# Mutating a nanobody against a Thermococcus toxin

The target is a toxin from Thermococcus: MNPYQLMKLIHSKNVEFIETVHFQNRLAGRDIPHDWIRRVFTNPQGIVGIIQQDEIGEKFLLYYSLDGDKDLVIVVKARQFKSKVRLTLITAYLQEKRRRMREDGK

The starting nanobody, numbered sequentially along its chain: QVQLAETGGGLVQPGGARTLSCAASESDIIFFLMGWYRQAPGKPRELVAEIAGNGVATYGDSLKGRFTISRDNAANTVNLQMNNLAPEDTALYYCNANQFLGPGRSDYWGQGTQVTVSS

The two are predicted to dock like this:
């Protein structure tokens, strides 16, 4: 699977979610409201990027723009089946938007 | 693929206002982080503003609330309202559509529209 295919499946709501115990522990330790995770998938228009982390297209970073100076970053493992994708939510963290903002070619 | 066309540039007096418009075609902008960039002569291109599909905007450091980015996903347009313009705002302004698609990100640029602030 590539990032474009994943974006389309998320926007068409063809996604099933699995949260690991590790993911739940990461949210609690980082003061990330679980409601923000649900917002990513109920209102995916805030997704500003998907980065493939592996060669076979099973691991991705989802970047979601929050109000203010932070993105919500969600690490997922994706397995496609039929016309849907199963996302295992591995971890999430906040990151300053400045870190993804371009110096535009320099 | 998306094609972008900027309009609204020109000559403006110091303290003046101007709205730049970017019309997109061949793709829906809802799938893109949309933005305005500018390049003054002899300077690197810099981010002016970006706006996510959900309407969340982020601004470059030097603009201090004088500029407002907005998008109309149904009309497939992005606007930049610029107020209290000063000579340092003179630049070629570019519309950009961006997706994070791993290594080798896909970016689309307009041709640019010139804004010149004179005394």
């Amino acid at each position: 699977m590539n990032p474009y295919q994943l974006m389309k499946l998320i926007h068409s709501k063809n996604v099933e979610f699995i949260e690991t115990v590790h993911f739940q522990n990461r949210l609690a330790g980082r003061d990330i409201p679980h409601d923000w995770i649900r917002r990513v998938f109920t209102n995916p228009q805030g997704i500003v990027g998907i980065i493939q982390q592996d060669e076979i297209g099973e691991k991705f970073l989802l970047y979601y723009s929050l109000d203010g100076d932070k993105d919500l970053v969600i690490v997922v493992k994706a397995r496609q089946f039929k016309s849907k994708v199963r996302l295992t939510l591995i971890t999430a963290y906040l990151q300053e938007k400045r870190r993804r903002m371009r110096e535009d070619g320099k | 693929q998306v094609q972008l066309a900027e309009t609204g540039g020109g000559l403006v007096q110091p303290g003046g206002a101007r709205t730049l418009s970017c019309a997109a075609s061949e793709s829906d902008i809802i799938f893109f982080l949309m933005g305005w960039y500018r390049q003054a002569p002899g300077k690197p291109r810099e981010l002016v503003a970006e706006i996510a599909g959900n309407g969340v905007a982020t601004y470059g450091d030097s603009l201090k609330g004088r500029f407002t980015i907005s998008r109309d996903n149904a009309a497939n347009t992005v606007n930049l309202q610029m107020n209290n313009l000063a000579p340092e705002d003179t630049a070629l302004y570019y519309c950009n559509a961006n997706q994070f698609l791993g290594p080798g990100r896909s970016d689309y640029w307009g041709q640019g529209t010139q804004v010149t602030v004179s005394s």

All structures and changes in binding described here are computational predictions, not measurements.

1. Binder T58, in CDR2, hydrogen-bonds to target K97 and rests against M101, while binder D107, in CDR3, forms a salt bridge with target R102. What does T58D+D107I do? The pair is computed to be favorable and becomes the running best. D58 forms a salt bridge with target K97, I107 lies against target E103, and binder E50 now pairs with target R102. Binder R105 also loses its like-charge encounter with that arginine. Better charge pairing may explain the gain, but neither mutation can be credited alone.

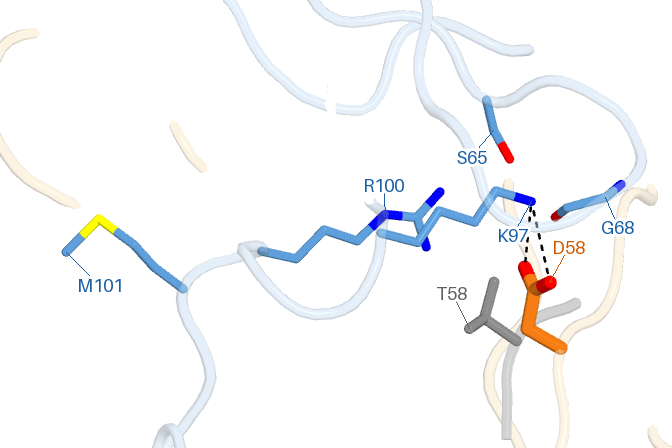
T58D beside target K97, R100 and M101, with the old side chain gray, the new one orange and target residues blue. In every panel, a dashed line is a polar contact in that particular model; the text counts only contacts that most of the models share.

2. Binder G53, in CDR2, shares a backbone hydrogen bond with target Q45. How does G53K fare? The calculation strongly disfavors it, and the running best stands. The variant cannot be placed reliably on the target. A likely reason is that the close approach of the two backbones leaves little room for a side chain.

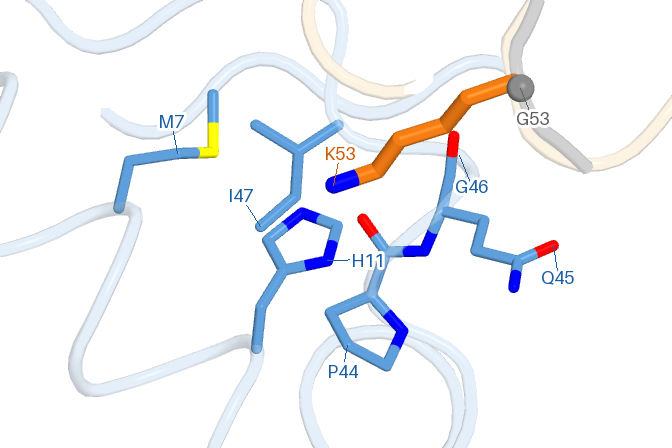
G53K laid onto the earlier pose, near target P44, Q45 and G46.

3. Binder N54 bonds backbone to backbone with target Q45 and touches Q45 and G46, and binder D58 pairs with target K97. What follows from N54S+D58Q? This variant is computed to be highly unfavorable and is dropped. No dependable binding arrangement emerges. Serine offers less contact surface and glutamine lacks the charge for a salt bridge, so either mutation could be responsible.

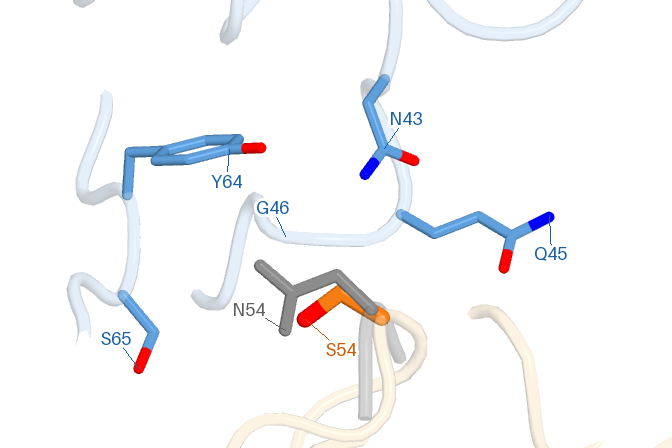
N54S with target Q45, G46 and S65.

4. What happens when D58S alone replaces the binder aspartate that lies against target K97 and pairs with its charge? It is strongly disfavored by the calculation, so D58 stays. The binder's placement again becomes uncertain. Serine probably gives up the salt bridge without supplying enough nonpolar surface to compensate.

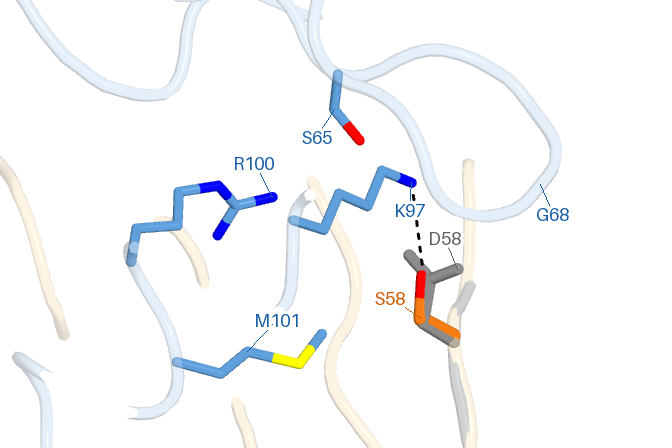
D58S with target K97, R100 and M101.

5. Binder L33, in CDR1, touches target V48 and R100. Binder F100, in CDR3, bonds to the backbone of target I50 and sits against I51 and M101. What is the effect of L33Y+F100K? The computed effect is very unfavorable, and neither mutation is kept. With no trustworthy model of the complex, the cause is open: tyrosine may crowd its neighbors, and lysine may bury a charge among nonpolar side chains.

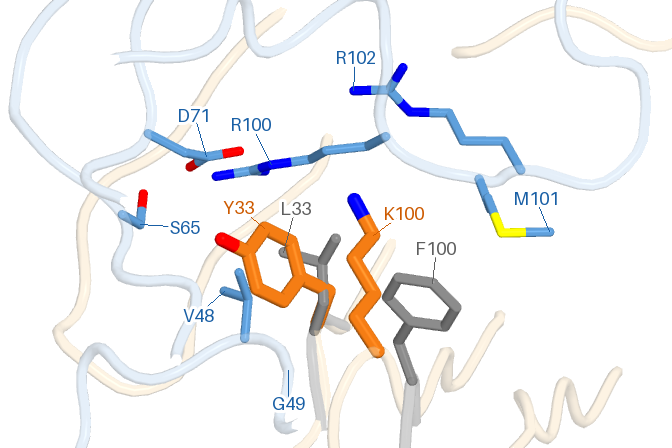
L33Y+F100K laid onto the earlier pose, near target V48, G49, R100 and M101.

6. How does F100L fare, exchanging the binder ring that touches target I51 and M101 for an aliphatic side chain? The calculation disfavors it, and phenylalanine is retained. Leucine keeps the backbone bond to target I50 and the contact with I51 but no longer reaches M101, although binder L101 gains a contact with target Y4. The larger, flat ring seems to fill this site better.

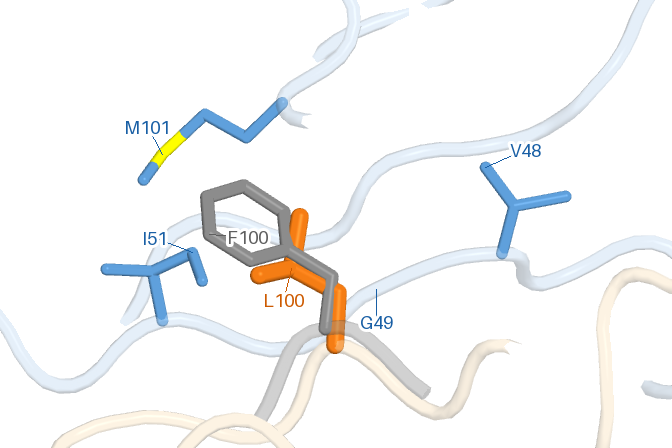
F100L with target V48, G49, I51 and M101.

7. Binder G102, in CDR3, only grazes target I51 and Q52. What does G102R do? It is computed to be favorable and joins the running best. The new arginine makes backbone-to-backbone hydrogen bonds with target I50 and Q52 and lies against I51 and M101. Nearby, binder L101 and P103 gain contacts with target Y4 and P3, respectively. The benefit plausibly comes from pairing CDR3 with the target strand, as in a β-sheet, and from added packing. Arginine's backbone is less flexible than glycine's, which may help hold that shape.

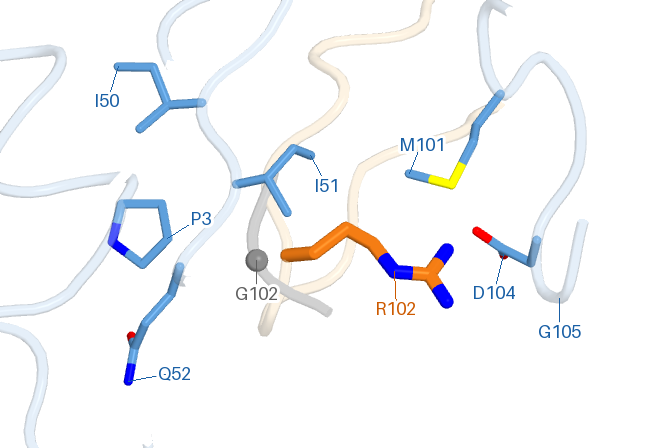
G102R with target I50, I51, Q52 and M101.

8. Binder G53 still bonds to the backbone of target Q45. What comes of G53N, which adds a small, neutral side chain? The calculation finds it highly unfavorable, and glycine remains. As with lysine, no convincing complex is predicted. Two such different replacements suggest that this position needs glycine's small size or its unusual range of backbone angles.

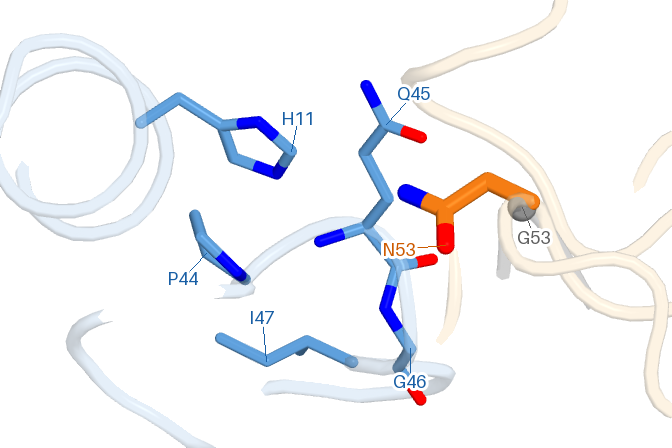
G53N laid onto the earlier pose, near target P44, Q45 and G46.

9. Binder F31, in CDR1, rests on target M7 and H11, while binder N96, in CDR3, has no lasting target contact. How does F31L+N96W compare with the running best? It is strongly disfavored by the calculation and is set aside. L31 loses its hold on the target, and W96 merely brushes target R102. Binder I30 and F32 pick up contacts on the target helix, but binder F100 and L101 lose some of theirs. Removing the ring at 31 is a plausible cost, though the bulky tryptophan may also disturb CDR3.

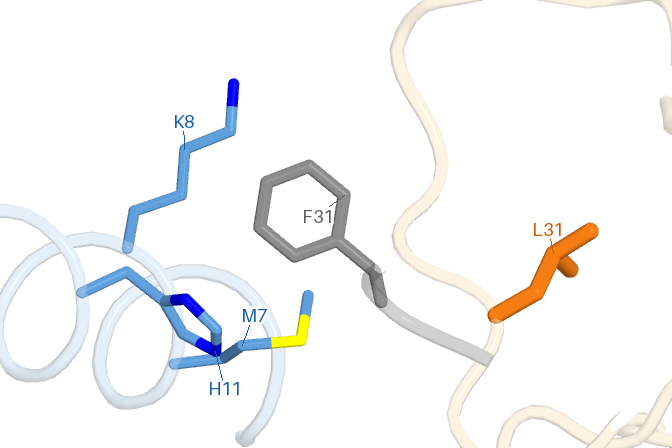
F31L with target M7, K8 and H11.

10. Binder N98, in CDR3, hydrogen-bonds to the backbone of target M101. What does N98F bring? The result is computed to be very unfavorable, leaving the running best unchanged. Phenylalanine touches target M101 but cannot make the hydrogen bond. Binder L33 also loses target V48 and R100, and binder D58 loses a salt bridge to R100. A large nonpolar group here appears to unsettle contacts well beyond its own.

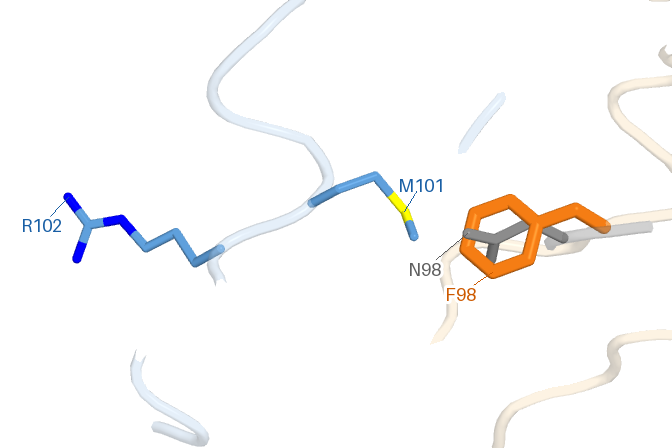
N98F with target M101 and R102.

11. In CDR2, binder A52 lightly contacts target Q45, V48 and S65, and binder N54 bonds to the Q45 backbone and touches G46. What is the outcome of A52R+N54R? The calculation strongly disfavors the pair, which is discarded. The variant has no reliable position on the target. Two long, positive side chains flanking binder G53 may overcrowd this loop, but their separate effects are unknown.

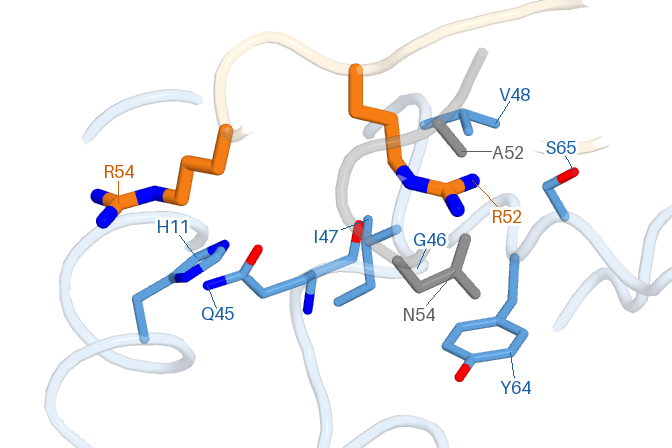
A52R+N54R with target Q45, G46, V48 and S65.

12. Binder S106, in CDR3, makes only a glancing contact with target D104. How does S106G fare? It is computed to be unfavorable, so serine stays. Glycine has no steady contact, binder L33 parts from target V48 and R100, and the salt bridge between binder D58 and target R100 disappears. The small local contact hardly explains this, though extra loop flexibility might.

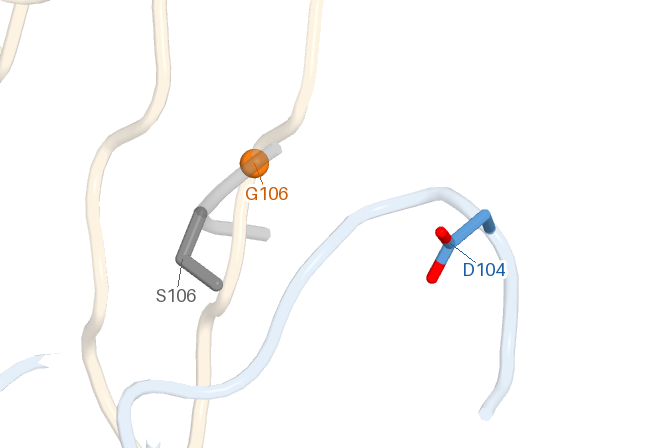
S106G with target D104.

13. Binder D58 now forms salt bridges with both target K97 and R100. What happens when D58T restores the starting residue? The calculation favors it, making this variant the running best. The binder shifts, and T58 hydrogen-bonds to target K97 and sits against M101. Binder framework residues Y37 and L47 gain contacts with target K106 and M101, respectively, and binder E50 trades target R102 for K106. Threonine's methyl group may supply packing that serine could not, although serine was tested in an earlier background. Evidently a negative charge is not required here.

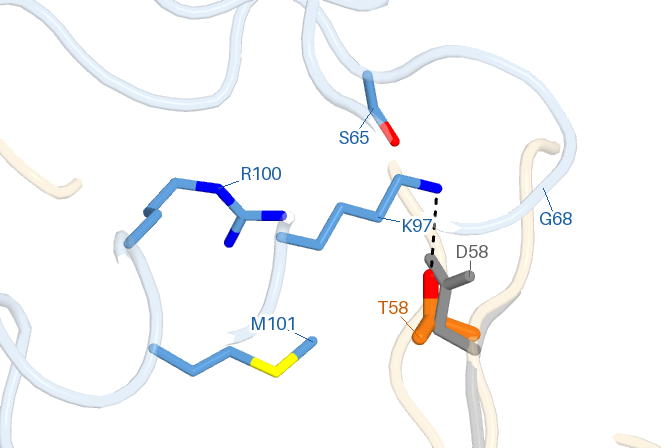
D58T with target K97, R100 and M101.

14. Binder I30, in CDR1, touches target Q45, and binder N98 now hydrogen-bonds to target D104 and contacts K106. What does I30N+N98S do? The pair is computed to be favorable, and both mutations are carried forward. N30 still touches target Q45, while S98 both contacts and hydrogen-bonds to target K106. Binder F31 spreads onto target I10, P44 and Q45. These gains seem to outweigh losses that include binder E50's salt bridge to K106 and binder N54's backbone bond to Q45. How the two mutations share the credit is unresolved.

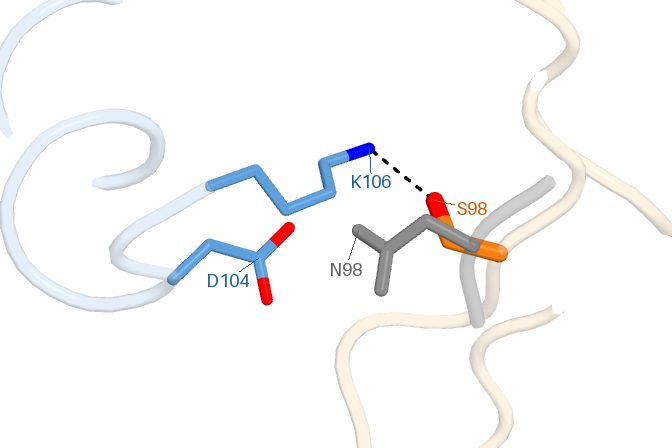
N98S with target D104 and K106.

15. Binder N30 lies against target Q45, and binder L33 against target V48. What follows from N30L+L33K? It is strongly disfavored by the calculation and is not kept. L30 maintains the Q45 contact. K33 gains a salt bridge with target D104 but sits near the like charge of target R100, and binder F31 loses target I10, P44 and Q45. Trading nonpolar packing for a charge beside an arginine is a likely cost, though N30L may contribute.

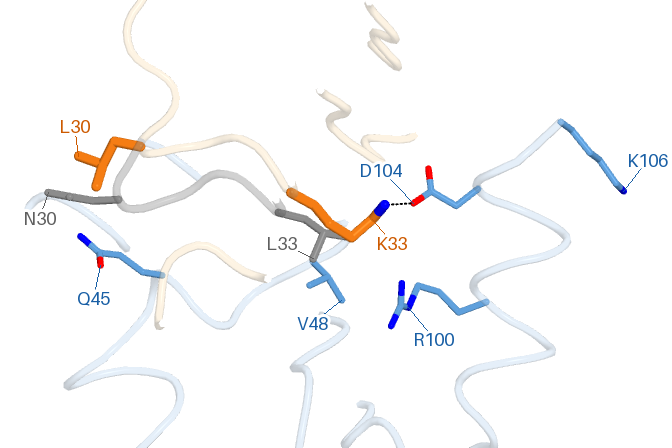
N30L+L33K with target Q45, V48, R100 and D104.

16. What does L33Y do on its own, at the binder position that touches target V48? The mutation is computed to be highly unfavorable, and leucine remains. No well-defined complex is predicted. Tyrosine is thus poorly tolerated even with binder F100 intact, probably because the site suits a compact nonpolar side chain.

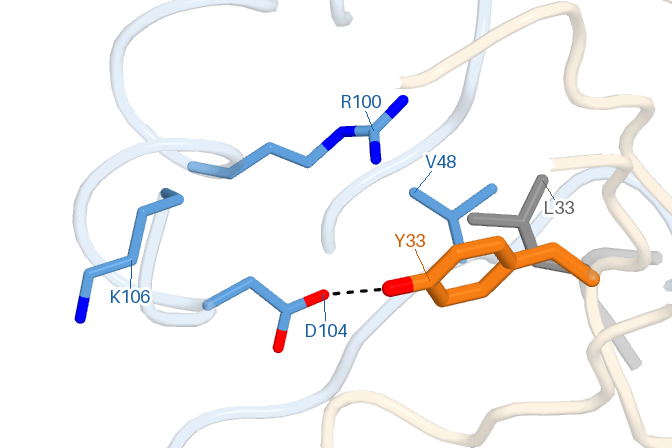
L33Y with target V48, R100, D104 and K106.

17. Binder R102 bonds to the backbones of target I50 and Q52 and rests on I51. How does the reversion R102G fare in the present background? The calculation strongly disfavors it, so arginine is retained. Glycine only skims the target strand, the binder shifts, and binder F31 loses target I10, P44 and Q45. This supports the inference that strand pairing in CDR3 helps position the whole nanobody.

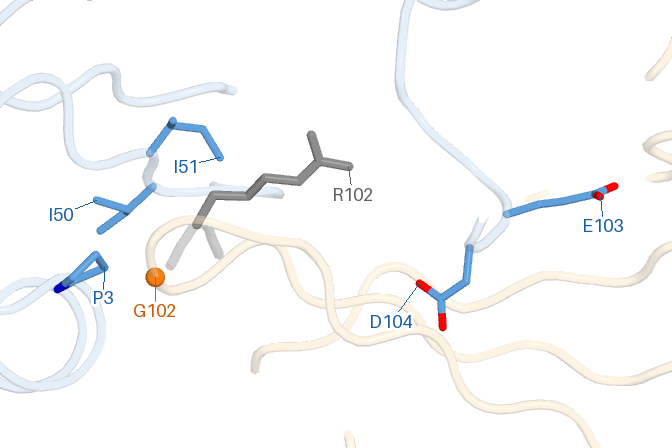
R102G with target P3, I50 and I51.

18. Binder I107 lies against target K106. What is the effect of I107T, which keeps a branched side chain but makes it smaller and polar? It is computed to be very unfavorable, and the running best stands. Threonine has no lasting target contact, binder F31 loses target I10 and P44, and binder E50 loses target M101. Isoleucine probably covers the hydrocarbon stretch of the lysine, which threonine is less able to do.

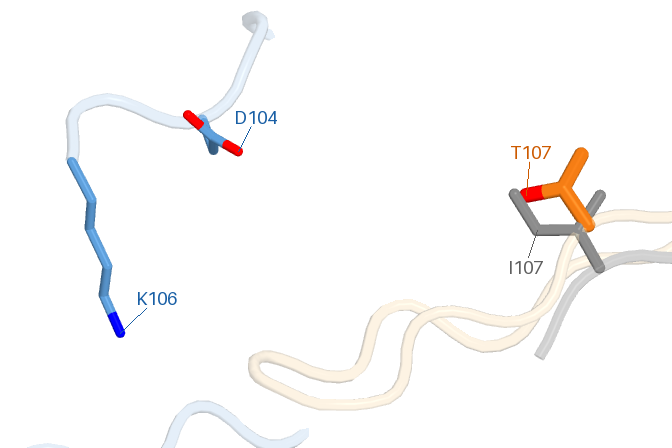
I107T with target D104 and K106.

The best design overall is variant 14, which differs from the start by I30N+N98S+G102R+D107I. The calculation strongly favors it over the starting nanobody, and its interface is predicted with confidence.

Its sequence is: QVQLAETGGGLVQPGGARTLSCAASESDINFFLMGWYRQAPGKPRELVAEIAGNGVATYGDSLKGRFTISRDNAANTVNLQMNNLAPEDTALYYCNASQFLRPGRSIYWGQGTQVTVSS

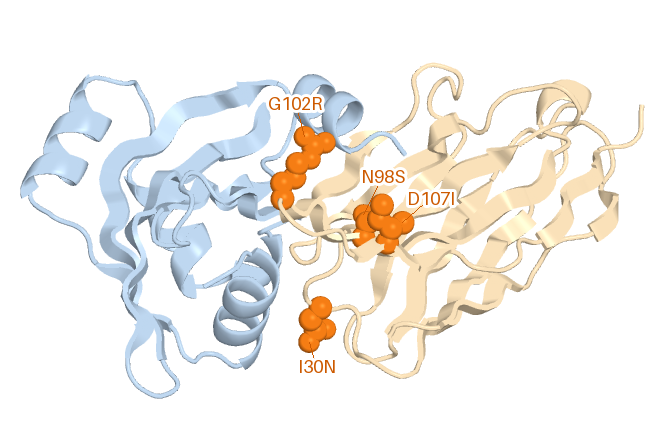
The final complex, with the target pale blue, the binder pale orange and the side chains that differ from the start as orange spheres.

Against this target, the predictions favor a CDR3 that pairs with the target strand from V48 to Q52 through the backbones of binder residues 100 and 102. Position 100 prefers phenylalanine's ring to leucine, and position 102 prefers arginine to glycine in both backgrounds tested. Nonpolar I107 and small, polar S98 on the binder meet target K106, although S98 is favored only as part of a pair with N30.

In CDR1, the favored design lays aromatic F31 across target M7, I10, H11, P44 and Q45, and compact, nonpolar L33 against target V48. In CDR2, it keeps glycine at 53 for the close approach to target Q45, and threonine at 58 to combine a hydrogen bond to target K97 with packing on M101.

The predictions argue against adding a side chain at binder position 53, placing aromatic bulk at 33 or 98, using serine at 58 or threonine at 107, and putting glycine at 102 or 106. Positive charges at 33, 52, 54 and 100 are also suspect, though each is tested only alongside another mutation.